Side-chain replacements in a nanobody designed against a Panacea domain protein

The target was a bacterial antitoxin SocA-like Panacea domain-containing protein.

Target sequence: MALSKYEYSMELLAAMACKTIAEQKKIPQIKAFDSFIKSKTANMLFDERTAFWCNGPDYIADEYNREMESRVR

Starting nanobody, numbered sequentially along the chain: QVQLVESGGGLVQAGGSLRLSCAASGRTSSTRYYGWFRRAPGKEREFVATILGRVGFPFYTDSVKGRFTISRDHAKNTVSLQMNSLRPEDTAVYYCAASDRILTGLEDKDFDYWGQGTRVTVSA

Modelled complex:
């Protein structure tokens, strides 16, 4: 199976966003990455139909943070 | 469907270095992650490092960050773990792991394929 031509960029953006999230939340990068790849934001990033990968990593991190804040009890 | 074989383990003095290698074979074209885990005597297997996709972006557990480097050679279908400044607490059996799924996680349960392990012993 061949990866889409955008998947390389999506992977890089995910990694960069996770570094930002880890710094902001003061958590290990592995925990940020594990949480991010399970998120709705990550699903949007890896869905070519959304073109979410056209955004920068800070935008993606902001969307993730917004998603996590919306999970208030 | 993916086979992983580790090599490079051994006995080394504290402060020394080792390079572990993981040869991947089989249906490797759909693999999203490669990673290294370790199991110290009497403990649960724990995450060490992973390398994301074809971009090759690494993530490390805090205890090894700055000392270990994960890398991938796409031509040889191998994943390596360069371990520097080794400490006695790094003593463990080291396992190579791979996953075909990117949106599941980086825990033991999220990896689909496992090697048999290679023993690393760091003496004081």
């Amino acid at each position: 199976m061949a990866l889409s031509k955008y998947e390389y960029s999506m992977e890089l953006l995910a990694a960069m966003a996770c570094k930002t999230i880890a710094e902001q939340k003061k958590i290990p990068q592995i925990k940020a990455f594990d949480s991010f790849i399970k998120s709705k934001t990550a699903n949007m990033l890896f869905d070519e139909r959304t073109a979410f990968w056209c955004n920068g990593p800070d935008y993606i991190a902001d969307e993730y943070n917004r998603e996590m804040e919306s999970r208030v009890r | 469907q993916v086979q992983l074989v580790e090599s490079g383990g051994g006995l080394v003095q504290a402060g020394g270095s080792l390079r572990l290698s993981c040869a991947a074979s089989g249906r490797t074209s759909s693999t999203r992650y490669y990673g290294w885990f370790r199991r110290a005597p009497g403990k649960e297997r724990e995450f060490v490092a992973t390398i994301l996709g074809r971009v090759g972006f690494p993530f490390y557990t805090d205890s090894v960050k700055g000392r270990f480097t994960i890398s991938r050679d796409h031509a040889k279908n191998t994943v390596s773990l360069q371990m520097n400044s080794l400490r006695p607490e790094d003593t463990a059996v080291y396992y190579c792991a791979a996953s075909d799924r990117i949106l599941t996680g980086l825990e033991d349960k999220d990896f689909d394929y496992w090697g048999q392990g290679t023993r690393v012993t760091v003496s004081a």

Every structure described here, and every gain, loss or lack of change, was computed rather than measured.

The first variant combined G53S in CDR2 with L103N in CDR3 and ranked far better than the start. Gly53 had only grazed target Glu11, whereas Ser53 made a backbone hydrogen bond to it, and neighboring binder Arg54 gained a salt bridge to target Glu7. Asn103 gave up the leucine's packing against target Ile37, Ala42 and Phe46. Better engagement of the glutamates may have outweighed that loss, although neither replacement was tested alone. This variant became the baseline.

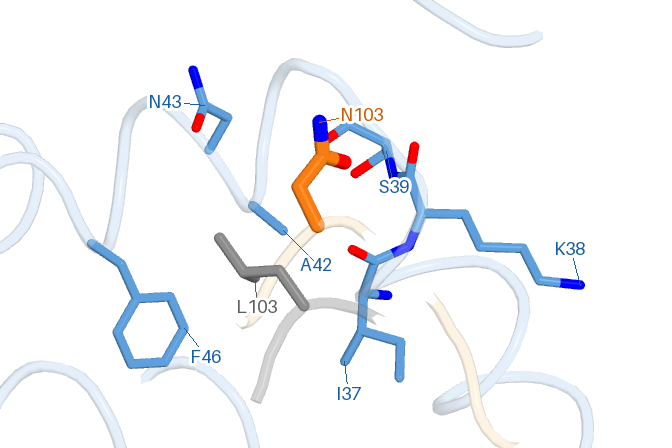
L103N beside target Ile37, Lys38, Asn43 and Phe46, with the old side chain gray, the new one orange and target residues blue. Dashes in these pictures mark polar contacts in a single prediction; the description keeps to bonds found in a majority of the models.

S53Q, R54Y and V55L together were computed to be strongly unfavorable. The backbone hydrogen bonds to target Glu11 survived, but Tyr54 offered target Glu7 only a neutral hydrogen bond in place of the salt bridge, and Leu55 lost the valine's contact with target Tyr8. This acidic stretch of helix probably suited a positive charge better.

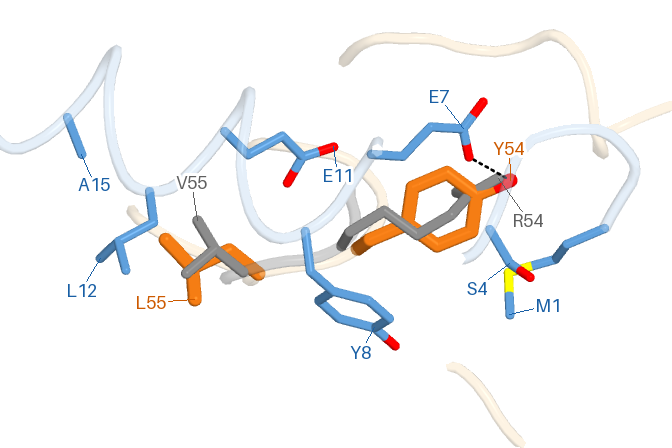
R54Y and V55L near target Glu7, Tyr8, Glu11 and Leu12.

With R32Y and F59M, the design ranked worse than the baseline. Tyr32 lay against target Glu7 and Glu11 but lacked the arginine's salt bridge to Glu7. Met59 kept target Ile30 and Phe33 while losing Cys18 and Gln29, suggesting that a flexible chain covered this patch less well than a ring.

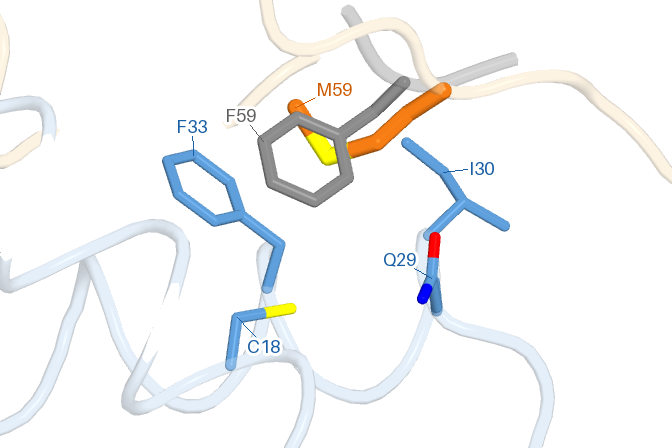
F59M among target Cys18, Gln29, Ile30 and Phe33.

The combination of F57Y, I102P and T104A ranked better. Tyr57 kept the phenylalanine's contact with target Ala15, reached target Lys19 and hydrogen-bonded to target Gln29, a plausible benefit of its hydroxyl. Pro102 lost the isoleucine's contact with target Phe46, and binder position 104 stayed at the margin of the interface. All three replacements were carried forward.

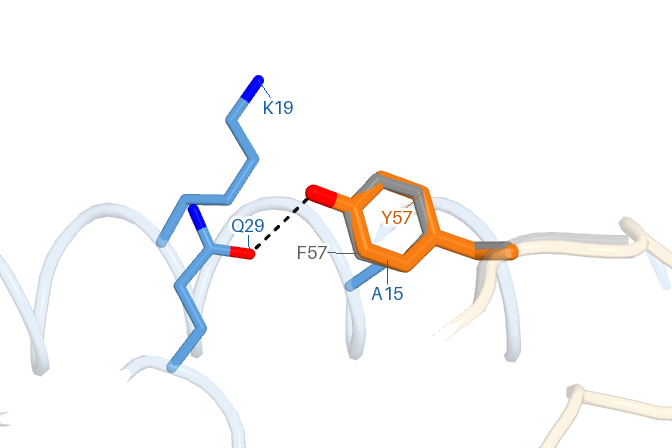
F57Y with target Ala15, Lys19 and Gln29.

Pairing T50I with S53N was computed to be unfavorable. Ile50 rested on target Phe33 just as the threonine had, while Asn53 lost the serine's backbone hydrogen bond to target Glu11. The extra bulk found no new partner at either position.

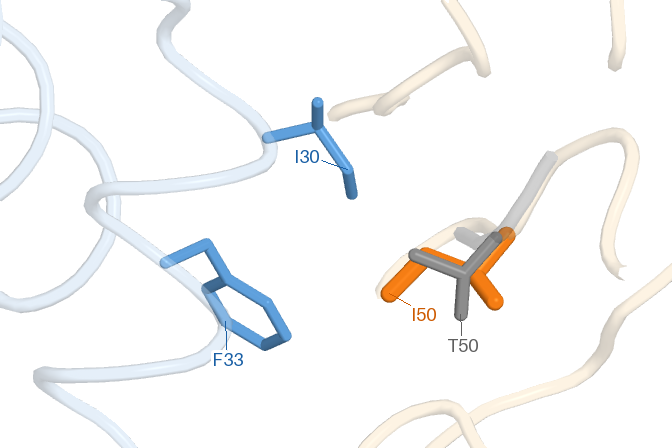
T50I next to target Ile30 and Phe33.

A variant carrying S53R, R54H and N103Y ranked far worse. His54 lost the salt bridge to target Glu7, and Arg53 hardly reached target Glu11, so an arginine one position earlier did not appear to substitute for Arg54. Tyr103 left target Asn43 to pack against Ile37 and Phe46 and hydrogen-bond to Glu11. Neither those contacts nor new salt bridges elsewhere compensated.

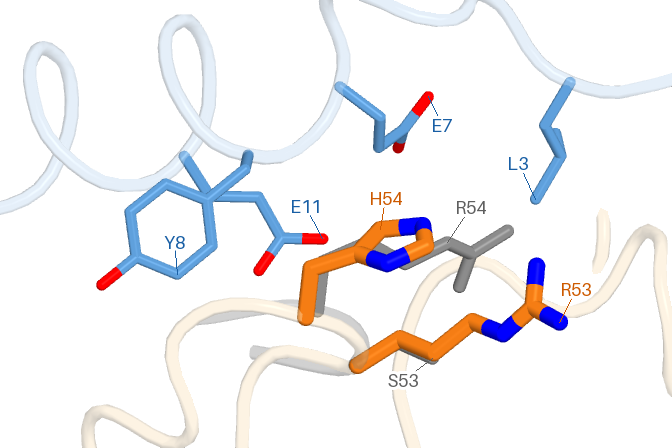
R54H and S53R near target Leu3, Glu7, Tyr8 and Glu11.

R32H, V55K and G105Y were computed to be strongly unfavorable as a set. The variant could not be placed reliably on the target, leaving only the old contacts as a guide. In this baseline Arg32 had rested on target Phe46, Val55 on target Tyr8, Glu11 and Leu12, and Gly105 had skimmed target Asp34, Ile37 and Lys38. A charge in the valine's partly hydrophobic site, or a ring where glycine had been, may have been hard to accommodate.

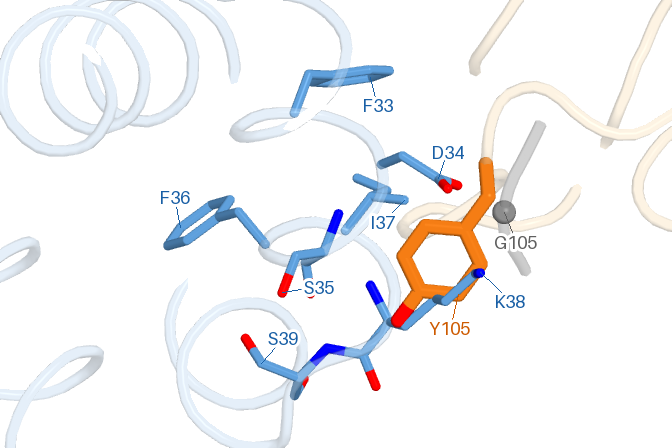
G105Y, superimposed on the earlier design's pose, near target Asp34, Ile37 and Lys38.

Next came T31I, R32Y and F111Y, which ranked better and became the baseline. Tyr32 kept target Phe46 and added Glu11, while binder positions 31 and 111 had no persistent target contact before or after. Binder Arg54 gained a salt bridge to target Glu11, and binder Pro102 settled against target Phe46, although binder Ser53 and Leu106 lost backbone hydrogen bonds. R32Y had ranked worse alongside F59M, so either the methionine was responsible then or the tyrosine's value depended on its surroundings.

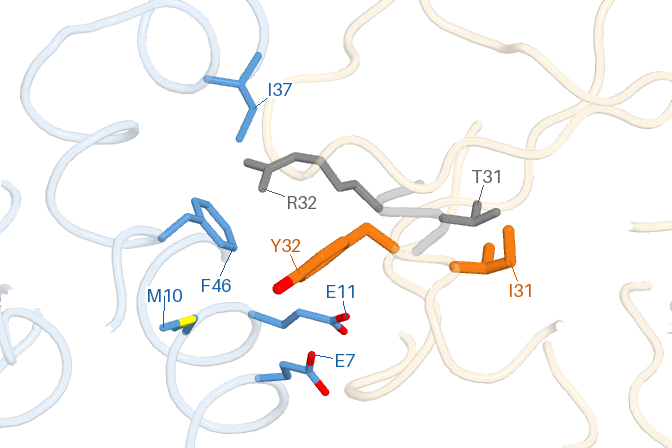
R32Y and T31I with target Glu7, Met10, Glu11, Ile37 and Phe46.

Introducing R54G, Y57F and L106V made the design rank far worse. Gly54 retained only the backbone hydrogen bond, giving up the arginine's packing and its salt bridges to target Glu7 and Glu11. Phe57 could not hydrogen-bond to target Gln29, while Val106 kept the leucine's partners. Removing the arginine seemed the likeliest main cost.

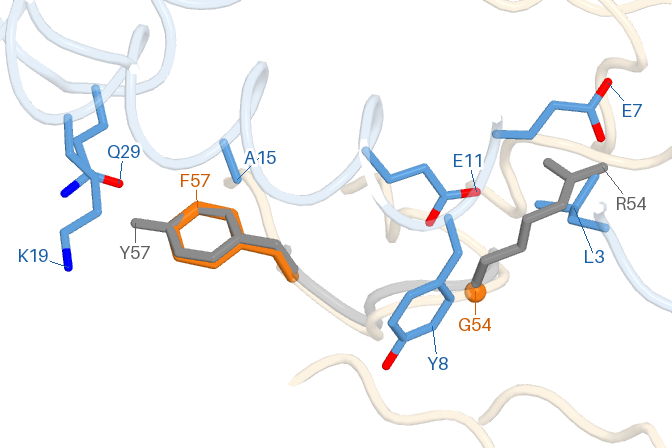
R54G and Y57F near target Glu7, Tyr8, Glu11, Ala15 and Gln29.

Y33E, Y57R and F59Y were jointly computed to be very unfavorable, and no dependable complex emerged. Binder Tyr33 had covered target Phe33 and Ile37, Tyr57 had covered target Ala15, and Phe59 had lain on target Cys18, Gln29 and Phe33. Adding charges and a hydroxyl over this largely nonpolar surface probably made it costly to bury.

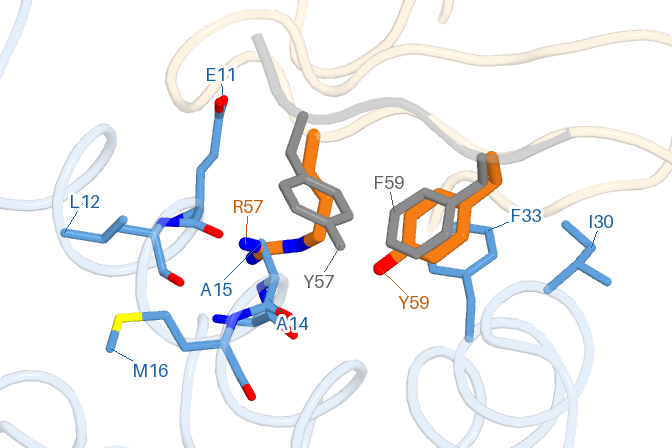
F59Y and Y57R, superimposed on the earlier design's pose, near target Ala15, Ile30 and Phe33.

The variant with Y33L, L52R and L106F ranked far worse, again without a trustworthy placement. Binder Leu52 had touched target Glu11, but offering that glutamate another arginine did not rescue the set. Losing the binder's Tyr33 ring, or crowding the site where Leu106 had met target Ile30, Phe33 and Asp34, could also have contributed.

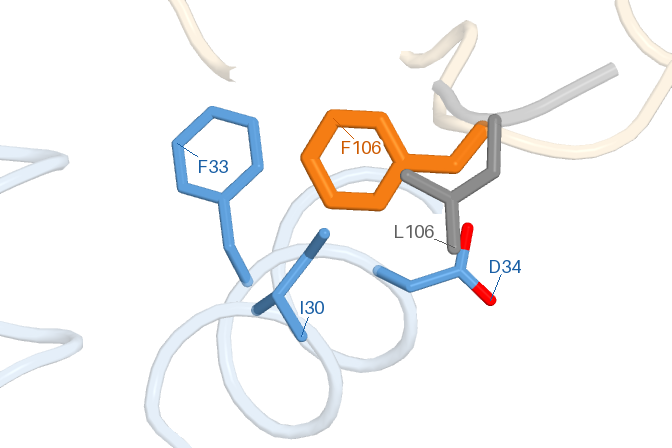
L106F beside target Ile30, Phe33 and Asp34.

For R54H, Y57F and F59H, the computed effect was strongly unfavorable. No reliable pose was available to inspect. The replacements removed the arginine that had paired with target Glu7 and Glu11 and the hydroxyl near target Gln29, and made the ring facing target Phe33 smaller and more polar, so several interactions may have failed together.

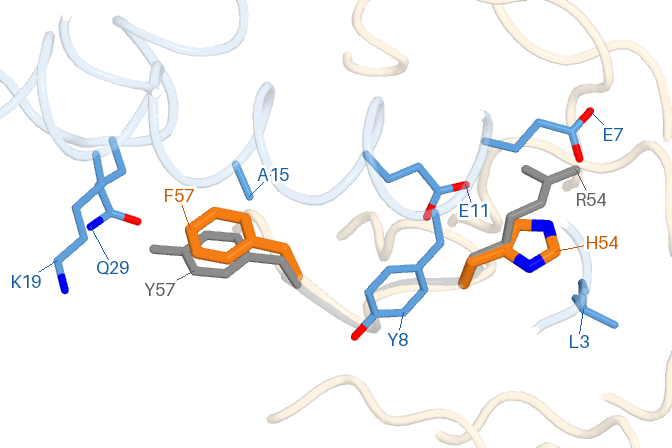
R54H and Y57F, superimposed on the earlier design's pose, near target Glu7, Glu11, Ala15 and Gln29.

Y57F with P102R ranked worse. Phe57 packed against target Ala15 and Lys19 but lost the hydrogen bond to Gln29. Arg102 touched target Phe46 as the proline had, yet binder Tyr32 came away from target Glu11 and Phe46. Either loss could have explained the decline.

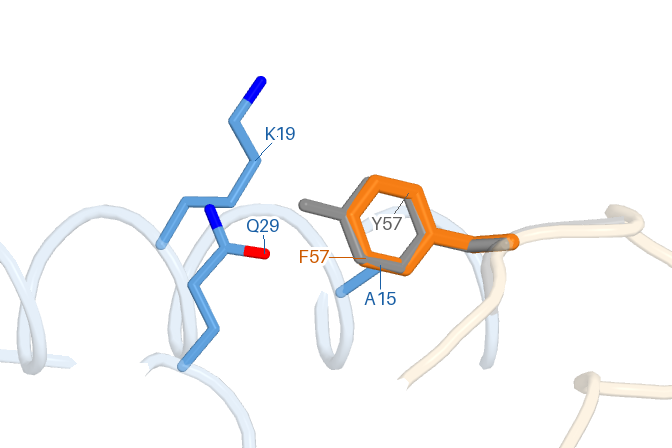
Y57F with target Ala15, Lys19 and Gln29.

Together, S53A, N103I and L106V were computed to be unfavorable. Ala53, like the serine in this baseline, only brushed target Glu11. Ile103 exchanged a backbone hydrogen bond to target Lys38 for packing against target Asn43, and the shorter Val106 no longer reached target Asp34. Added hydrophobicity at binder position 103 brought no evident benefit.

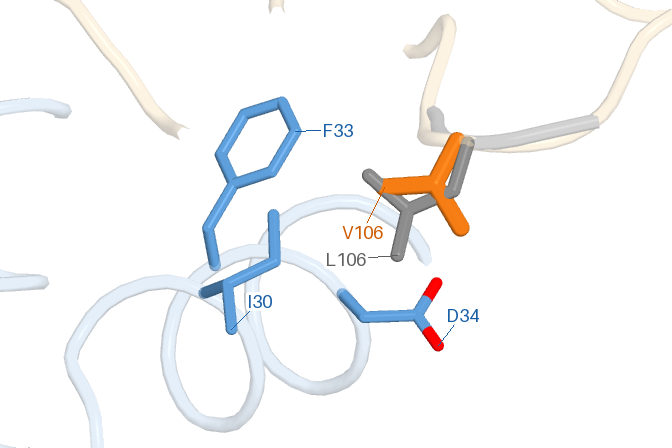
L106V beside target Ile30, Phe33 and Asp34.

A variant combining Y32H, Y57H and F59A ranked far worse and gave no credible pose. The original rings had covered target Glu11 and Phe46, Ala15, and the patch around Phe33, respectively. Smaller, polar histidines and a lone methyl group presumably left too much of that surface uncovered.

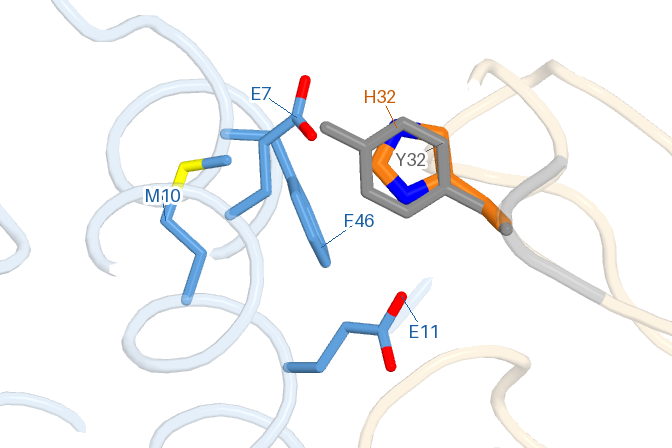
Y32H near target Glu7, Met10, Glu11 and Phe46.

I31T, D100T and P102L were computed to be strongly unfavorable in combination. The contacts did little to explain this. Binder positions 31 and 100 still had no lasting target contact, Leu102 kept target Phe46, and only the packing of binder Thr50 against target Phe33 was lost. An effect on loop shape or stiffness was possible.

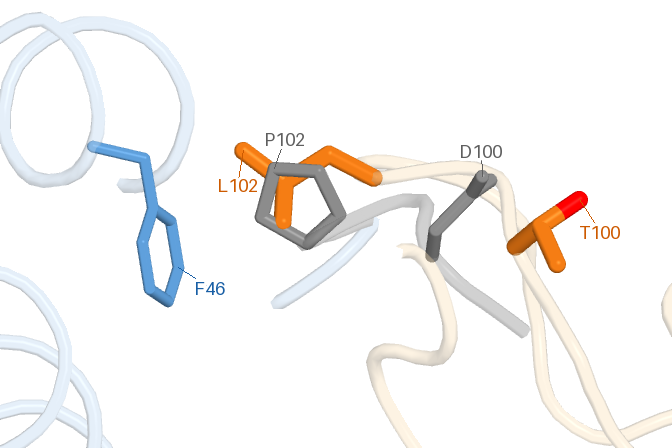
P102L and D100T with target Phe46.

The best design overall came from the eighth variant and ranked far better than the start, with a confidently predicted interface. It carried T31I, R32Y, G53S, F57Y, I102P, L103N, T104A and F111Y.

Final sequence: QVQLVESGGGLVQAGGSLRLSCAASGRTSSIYYYGWFRRAPGKEREFVATILSRVGYPFYTDSVKGRFTISRDHAKNTVSLQMNSLRPEDTAVYYCAASDRPNAGLEDKDYDYWGQGTRVTVSA

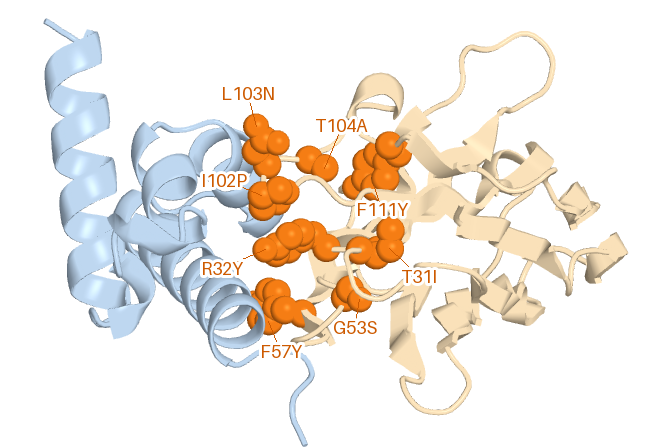
The whole final complex, with the target pale blue, the binder pale orange and side chains that differ from the start as orange spheres.

The predictions favored a binder that paired with the target's acidic helix while covering the adjoining hydrophobic surface, although the grouped replacements make each positional preference an inference. Binder Arg54 was the clearest case: it bridged target Glu7 and Glu11, and every variant lacking it ranked far worse. Beside it, compact Ser53 and Val55 were preferred.

Aromatic rings were favored at binder positions 32, 33, 57 and 59: tyrosine against target Phe46, tyrosine against target Phe33 and Ile37, tyrosine on target Ala15 with a hydrogen bond to Gln29, and phenylalanine against target Cys18 and Phe33. In CDR3, the preferences were Pro102 on target Phe46, a polar Asn103 by target Lys38, and Leu106 on target Ile30 and Phe33. The predictions argued against shrinking or charging the aromatic residues, dropping the Tyr57 hydroxyl, and enlarging binder positions 53, 55, 105 or 106. They also suggested caution with loop residues such as binder Asp100, which may matter without steadily touching the target.